# Reading a nanobody interface, edit by edit

How do you grip a protein surface that mixes oily side chains with charges of both signs? Covering nonpolar groups is generally favorable, but a charge taken out of water needs a partner. That is the problem posed by this largely helical site on 2-amino-4-hydroxy-6-hydroxymethyldihydropteridine pyrophosphokinase from Bacteroidaceae.

Target: MIYTISIGSNKHRKDNLALARRRLSELFPDICFSVEEETEPLFLHHSYLFSNQVARFVSDCQAKEIISLLKAIEREAGRTAEEKKQEIVRLDIDLLSCDSVIYKPEDLKRDYIVRGLKQLSPDNCG

Starting nanobody: QVQLVESGGGSAQPGGSLRLSCAVSGSINIGSIIGWFRQAPGKQRELVARIIRVFGTENYADSVKGRFTISRDNGWNTVYLQSNSLKPEDSAVYYCNVEQILDGTEEFYDYWGQGTQVTVSS

The two are predicted to dock like this:
Amino acid sequence: MIYTISIGSNKHRKDNLALARRRLSELFPDICFSVEEETEPLFLHHSYLFSNQVARFVSDCQAKEIISLLKAIEREAGRTAEEKKQEIVRLDIDLLSCDSVIYKPEDLKRDYIVRGLKQLSPDNCG
Amino acid sequence: QVQLVESGGGSAQPGGSLRLSCAVSGSINIGSIIGWFRQAPGKQRELVARIIRVFGTENYADSVKGRFTISRDNGWNTVYLQSNSLKPEDSAVYYCNVEQILDGTEEFYDYWGQGTQVTVSS
């Protein structure tokens, strides 16, 4: 199955994206990442800048297991409910799609997601 | 359903050791986080030690670093807390915890044991 995910952070952004890339590469050796991109927040009261990436990988794991793994990486980065109330996002990793199944259709419309996915053509990712 | 049963609590003298065990029944998934928390009278429950199953990452509260060690068997049927160099401040009810994503959600659910008392004499 071909999986597509989004990765975002607005706190310790370089370190947290590096953690995500390291753990995802250990889990999915064929993973490819888009170039890291800075964006402004869309729906937050604070003007914390985000760093974002999109990634694609192949796995025989079911989507439920993939979600569990992604959320374990978020917890390793120290994501808390208290920081979420303050709009602090140490690490957010979302499952976007599995083959033809779309999990986050609104996210797929966002410009940085569209730009990231264009970088991850089958010919550019291995 | 995950069920957790702690054992190995009891009384110790300062400088002593106790080995706590947590019997895990039910299915834990690969993204689960297993750990030990404690609560002393009048205080909030606090993390003591945890391990992230898929990565083997261990984290410890500063108050127990170098004295306590979390471990488990190969099948994750039992999780241990080796508690060395015990202090009166370590006296608390110790709880085993499993955090994992439930099927059909993206949120962690917490499973708790009943707790085991550790008492370190002053």

None of these binders has been made or assayed, and every structure and outcome is computed. Numbering runs sequentially along each chain, without an antibody scheme. Edits are always to the binder, whose binding loops are CDR1, CDR2 and CDR3. Each variant is compared with the parent sequence, the best design so far.

## Threonine 57 to glutamine, glutamate 106 to glycine

What follows from lengthening one side chain and deleting another?

Prediction: The variant is a much poorer predicted binder. In CDR2, Thr57 hydrogen-bonds to the target's Arg23 and Glu76, whereas glutamine only rests against Glu76. In CDR3, glycine forfeits the salt bridge to target Lys104. Either loss could matter.

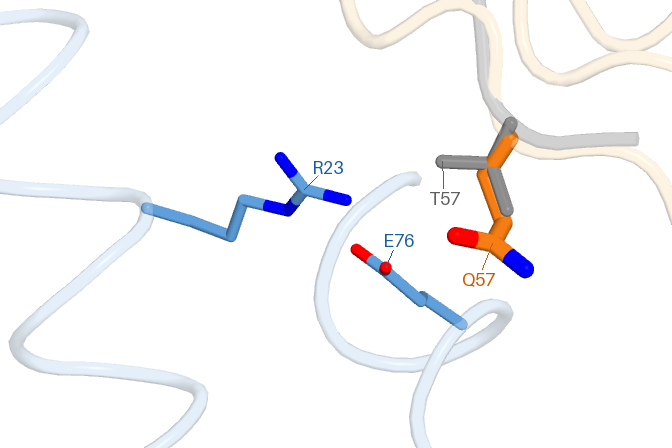
Threonine 57 to glutamine beside target Arg23 and Glu76, with the old side chain gray, the new orange and target residues blue. In every panel, a dashed line is a polar contact in that particular model; the text follows the consensus of the predictions, so the two can differ.

## Glycine 31 to histidine, phenylalanine 55 to tyrosine

Is there room for an added ring and a hydroxyl?

Prediction: This is a far poorer predicted binder, with no reliable placement on the target. In the parent, CDR1's Gly31 grazes target Ser68 and Ala72, while CDR2's Phe55 lies against Arg23, Leu27 and Ile73. Crowding is plausible at either position.

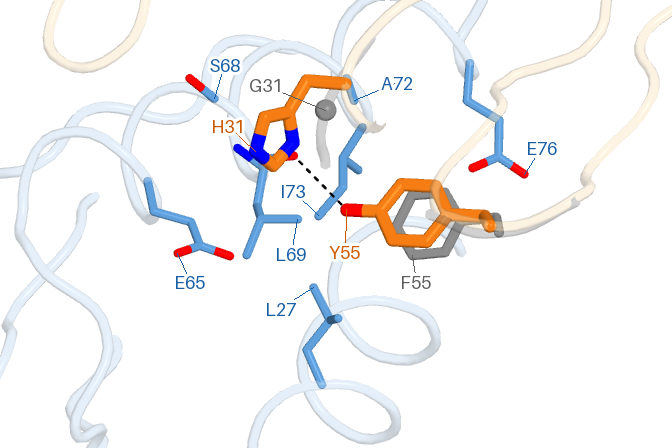
Both edits, at 31 and 55, near target Leu27, Ser68, Ala72 and Ile73.

## Isoleucine 52 to tyrosine, threonine 57 to lysine

Does CDR2 benefit from a ring and a positive charge?

Prediction: The pair gives a poorer predicted binder. Tyrosine keeps isoleucine's contact with target Glu76, and lysine forms a salt bridge to that residue. Threonine's hydrogen bonds disappear, however, as does the one from binder Asn29 to target Ser68. A new ion pair need not repay such losses.

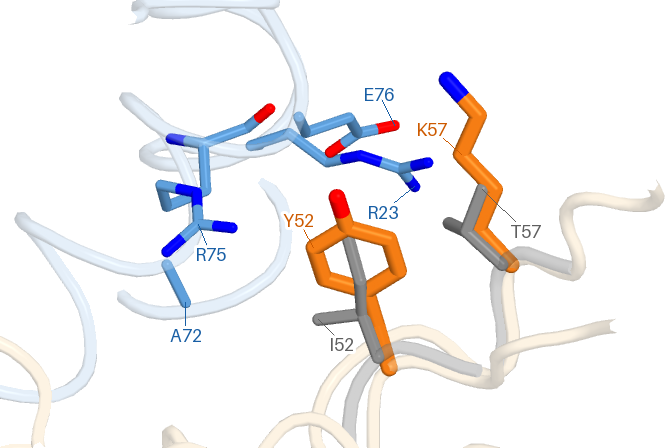
Tyr52 and Lys57 replacing isoleucine and threonine near target Arg23 and Glu76.

## Glutamate 99 to tyrosine, phenylalanine 108 to tryptophan

How does CDR3 fare with more aromatic surface?

Prediction: It yields a much poorer predicted binder. Tryptophan covers target Lys71 and Arg75, as phenylalanine does. Tyr99 touches Arg75 but cannot supply glutamate's salt bridge, which makes it the likelier culprit.

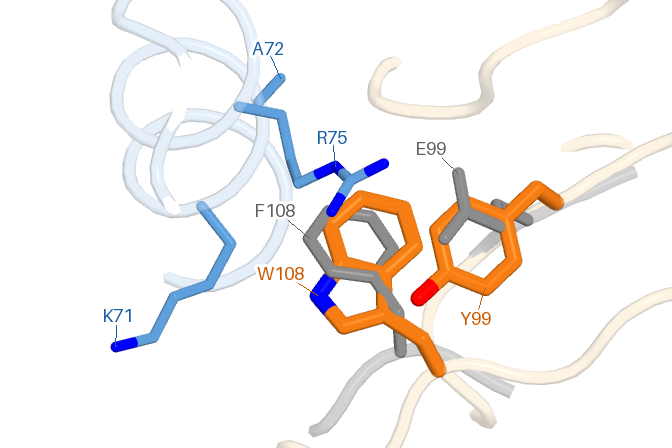
The edits to Tyr99 and Trp108 beside target Lys71 and Arg75.

## Phenylalanine 55 to leucine, glutamate 106 to methionine

Can two flexible, nonpolar side chains serve here?

Prediction: The result is a far poorer predicted binder, and its position is uncertain. Leucine lacks the flat face that Phe55 presents to target Leu27 and Ile73, and methionine has no charge for target Lys104. Their effects cannot be separated.

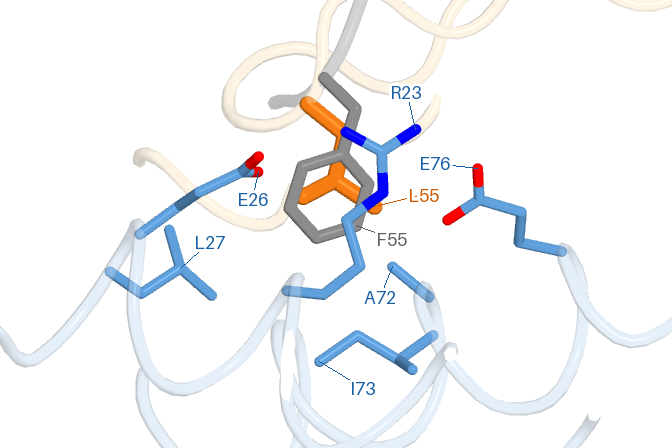
Phenylalanine 55 to leucine among target Arg23, Leu27 and Ile73.

## Glycine 31 to serine, phenylalanine 55 to tyrosine

What if the addition at 31 is small?

Prediction: Again we have a much poorer predicted binder without a dependable pose. Serine needs less room than histidine near target Ser68, so suspicion shifts toward the shared tyrosine, although position 31 may simply need glycine.

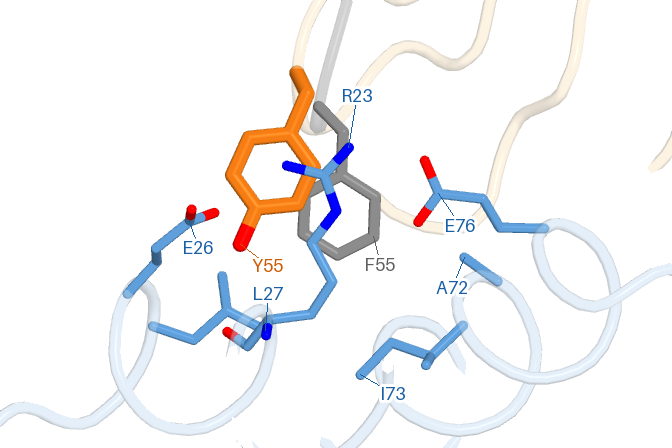
Phenylalanine 55 to tyrosine, overlaid on the parent's pose, near target Arg23, Leu27 and Ile73.

## Isoleucine 52 to phenylalanine, phenylalanine 55 to threonine

Can the ring move along CDR2?

Prediction: Moving it makes a far poorer predicted binder. Phe52 adds contact with target Arg75 while keeping Glu76, but Thr55 retains only Arg23. Binder Val54 now reaches Leu27, yet the lost cover over Ile73 probably goes uncompensated.

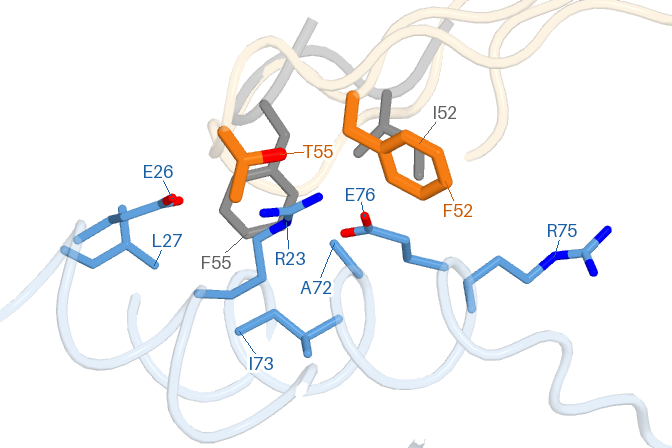
The edits to Phe52 and Thr55 near target Arg23, Leu27, Ile73, Arg75 and Glu76.

## Phenylalanine 55 to tyrosine, glutamate 106 to aspartate

Are two conservative edits tolerated?

Prediction: This variant is a much poorer predicted binder, with no trustworthy docking. Aspartate keeps the charge but shortens the reach toward target Lys104. Tyrosine may push a hydroxyl against nonpolar Leu27 and Ile73.

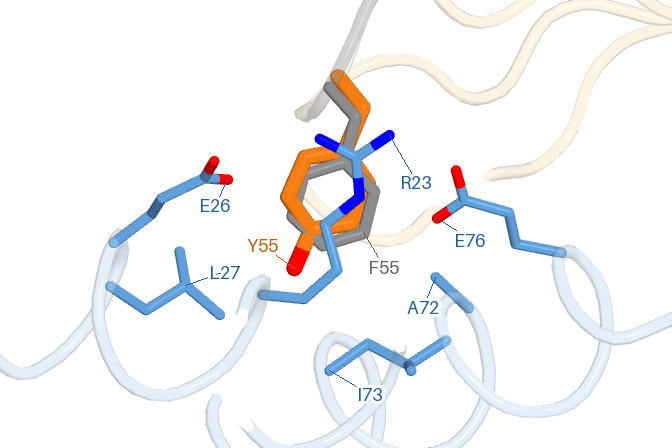
Phenylalanine 55 to tyrosine beside target Arg23, Leu27 and Ile73.

## Phenylalanine 55 to tyrosine, aspartate 103 to leucine

What happens when tyrosine accompanies a nonpolar edit in CDR3?

Prediction: A far poorer predicted binder results, again without a settled pose. Leucine cannot form Asp103's salt bridge to target Lys64. Still, Tyr55 fares badly with several different partners, which implicates it without isolating it.

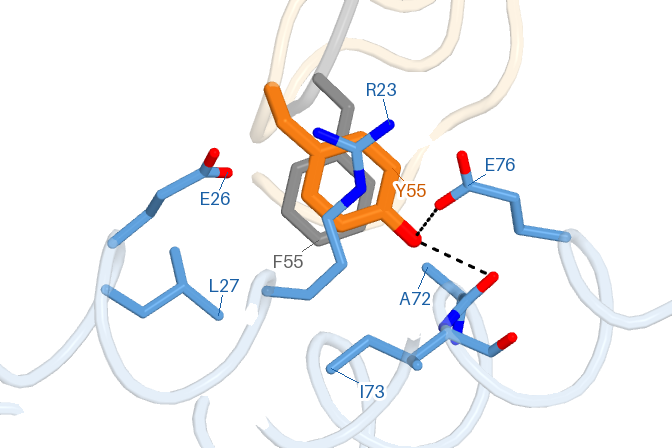
Tyrosine replacing Phe55 near target Glu26, Leu27 and Ile73.

## Isoleucine 101 to glycine, aspartate 103 to tyrosine

Does redistributing bulk within CDR3 help?

Prediction: The variant is a much poorer predicted binder. Tyr103 trades a salt bridge for packing on target Lys64 and Ile67. Glycine only brushes Lys71, which isoleucine covers, and may loosen the loop. Binder Thr57 also loses its hydrogen bond to target Glu76.

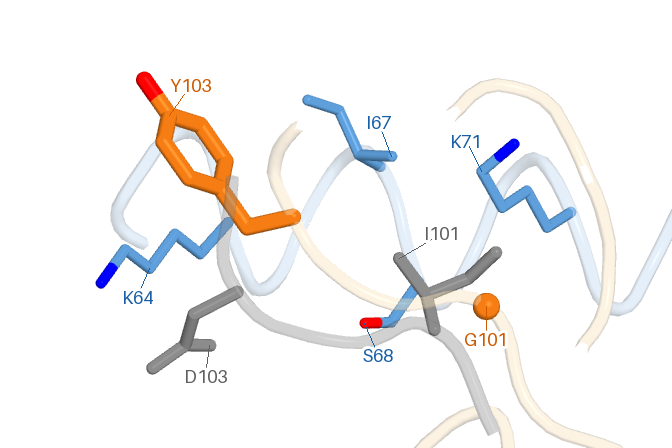
The edits to Gly101 and Tyr103 beside target Lys64, Ile67 and Lys71.

## Phenylalanine 55 to leucine, threonine 57 to isoleucine

Would aliphatic side chains suit CDR2?

Prediction: They make a far poorer predicted binder that cannot be placed reliably. Isoleucine branches like threonine but has no hydroxyl for target Arg23 and Glu76, and leucine removes the neighboring ring.

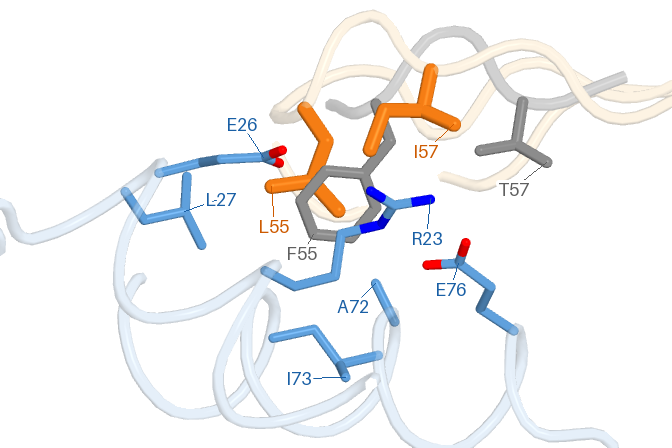
The edits to Leu55 and Ile57 near target Arg23, Leu27, Ile73 and Glu76.

## Isoleucine 52 to arginine, phenylalanine 55 to aspartate

Can charges replace two nonpolar side chains?

Prediction: This too is a much poorer predicted binder, with an unresolved pose. Pairing with target Glu76 and Arg23 looks possible on paper, but burying aspartate beside Leu27 and Ile73 would probably be costly.

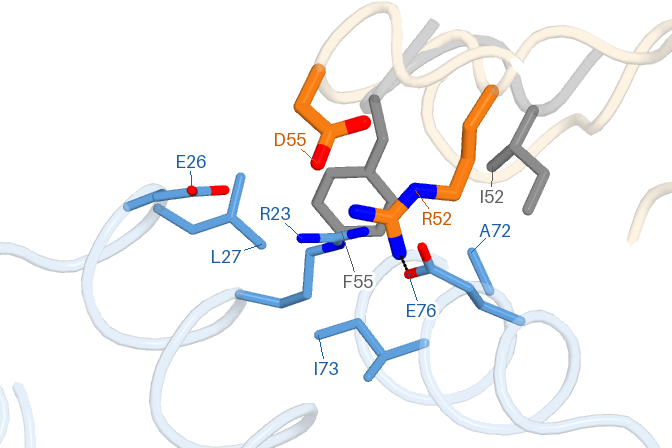
The edits to Arg52 and Asp55 among target Arg23, Leu27, Ile73 and Glu76.

## Aspartate 103 to threonine, threonine 105 to tyrosine

What do these edits do for the middle of CDR3?

Prediction: They give a poorer predicted binder. Thr103 gives up the salt bridge and scarcely meets target Lys64. Tyr105 finds no lasting contact where threonine skims Ile67, so its ring apparently offers nothing in return.

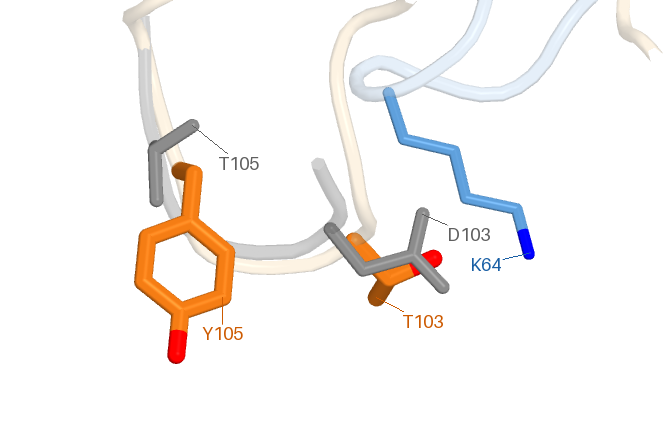
The edits to Thr103 and Tyr105, with target Lys64.

## Valine 54 to isoleucine, aspartate 103 to tyrosine

Do larger side chains pay off in CDR2 and CDR3?

Prediction: The combination is a poorer predicted binder. Ile54 meets target Leu69 just as valine does. Tyr103 leans on Lys64 without pairing with its charge, a plausible source of the decline.

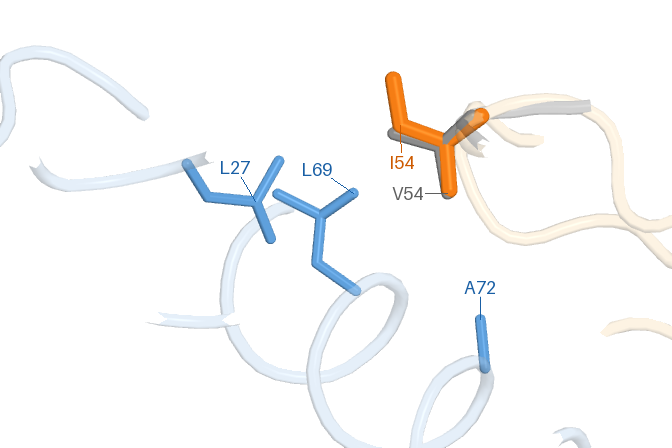
Valine 54 to isoleucine near target Leu27, Leu69 and Ala72.

## Isoleucine 30 to leucine, isoleucine 101 to valine

What comes of reshaping one isoleucine and trimming another?

Prediction: The variant is a better predicted binder, and it becomes the parent sequence. Val101 keeps target Lys71 and adds Ser68, perhaps by seating CDR3 more closely. In CDR1, Leu30 only grazes Leu69, whereas isoleucine presses on Glu65 and Leu69. These contacts do not fully explain the gain.

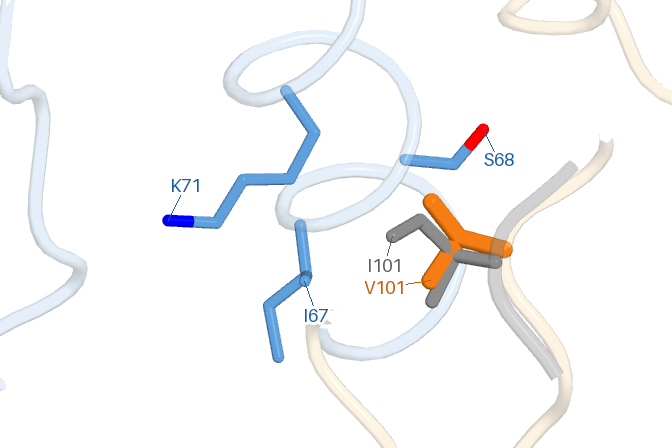
Isoleucine 101 to valine beside target Ile67, Ser68 and Lys71.

## Valine 54 to tryptophan, phenylalanine 108 to glutamate

How does adding one ring while exchanging another for a charge turn out?

Prediction: We get a much poorer predicted binder. Trp54 extends from target Leu69 to Leu27, and Glu108 forms a salt bridge with Arg75. But phenylalanine's packing on Lys71 and Arg75 is gone, suggesting that their long stems favor an aromatic cover. Tryptophan's bulk may also contribute.

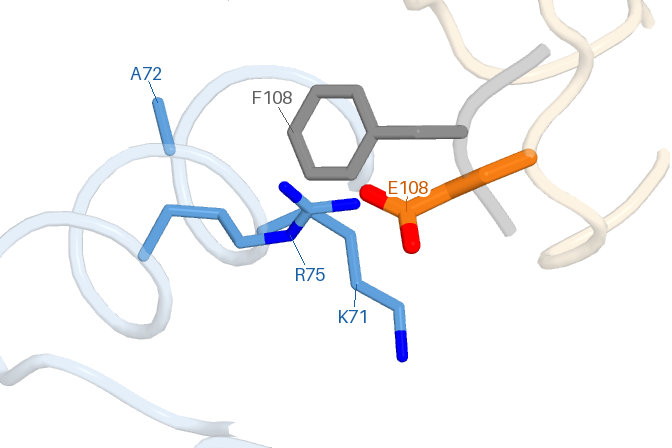
Phenylalanine 108 to glutamate beside target Lys71 and Arg75.

## Glycine 104 to leucine, phenylalanine 108 to tryptophan

Can CDR3 accommodate more bulk at both positions?

Prediction: This is a better predicted binder, and both edits are kept. Where glycine makes no lasting contact, Leu104 reaches the target's Ala63, Ile67 and Tyr103. Trp108 preserves the cover over Lys71 and Arg75. Binder Glu106 gains a salt bridge to Lys71, while Asp103 loses its own to Lys64. The new nonpolar packing is a likely benefit, though neither edit is tested alone.

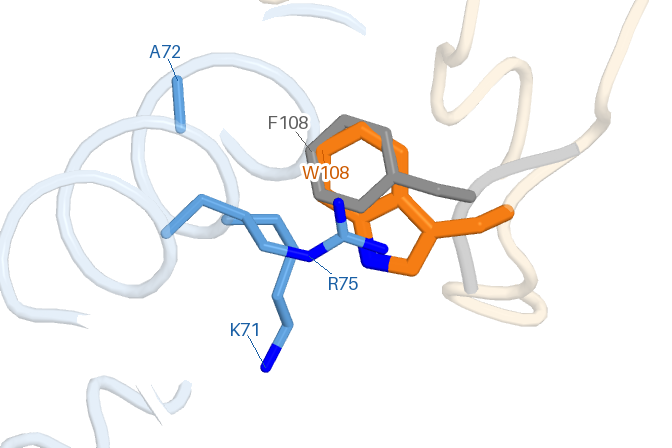
Phenylalanine 108 to tryptophan beside target Lys71, Ala72 and Arg75.

## What this target wants

The best design carries Leu30, Val101, Leu104 and Trp108. It is a far better predicted binder than the starting nanobody, with a confidently modelled interface.

Final nanobody: QVQLVESGGGSAQPGGSLRLSCAVSGSINLGSIIGWFRQAPGKQRELVARIIRVFGTENYADSVKGRFTISRDNGWNTVYLQSNSLKPEDSAVYYCNVEQVLDLTEEWYDYWGQGTQVTVSS

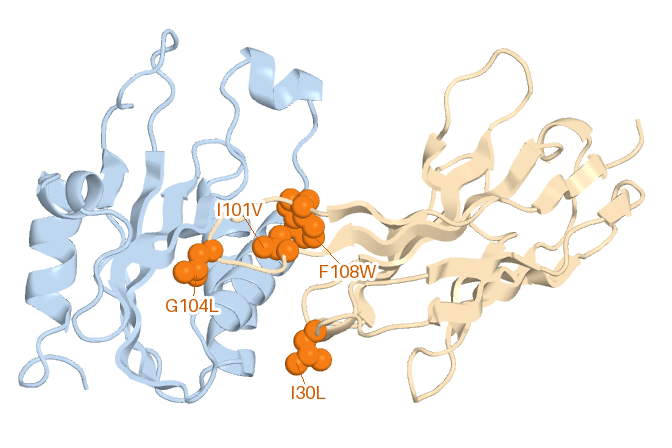
The final complex, with the target pale blue, the binder pale orange and the edited side chains as orange spheres.

Since every variant carries two edits, lessons about single positions are inferences. In CDR2, the predictions favor phenylalanine at 55 against target Leu27 and Ile73, threonine at 57 to hydrogen-bond with Arg23 and Glu76, and modest aliphatic side chains at 52 and 54.

In CDR3, they favor glutamates at 99 and 106 to pair with target Arg75 and Lys71, and an aromatic ring at 108 over those same residues. Compact valine suits 101, and leucine at 104 fills out the contact with target Ala63, Ile67 and Tyr103.

They argue against replacing Phe55, even with tyrosine, against stripping position 101 to glycine, and against trading established packing or hydrogen bonds merely to gain a salt bridge.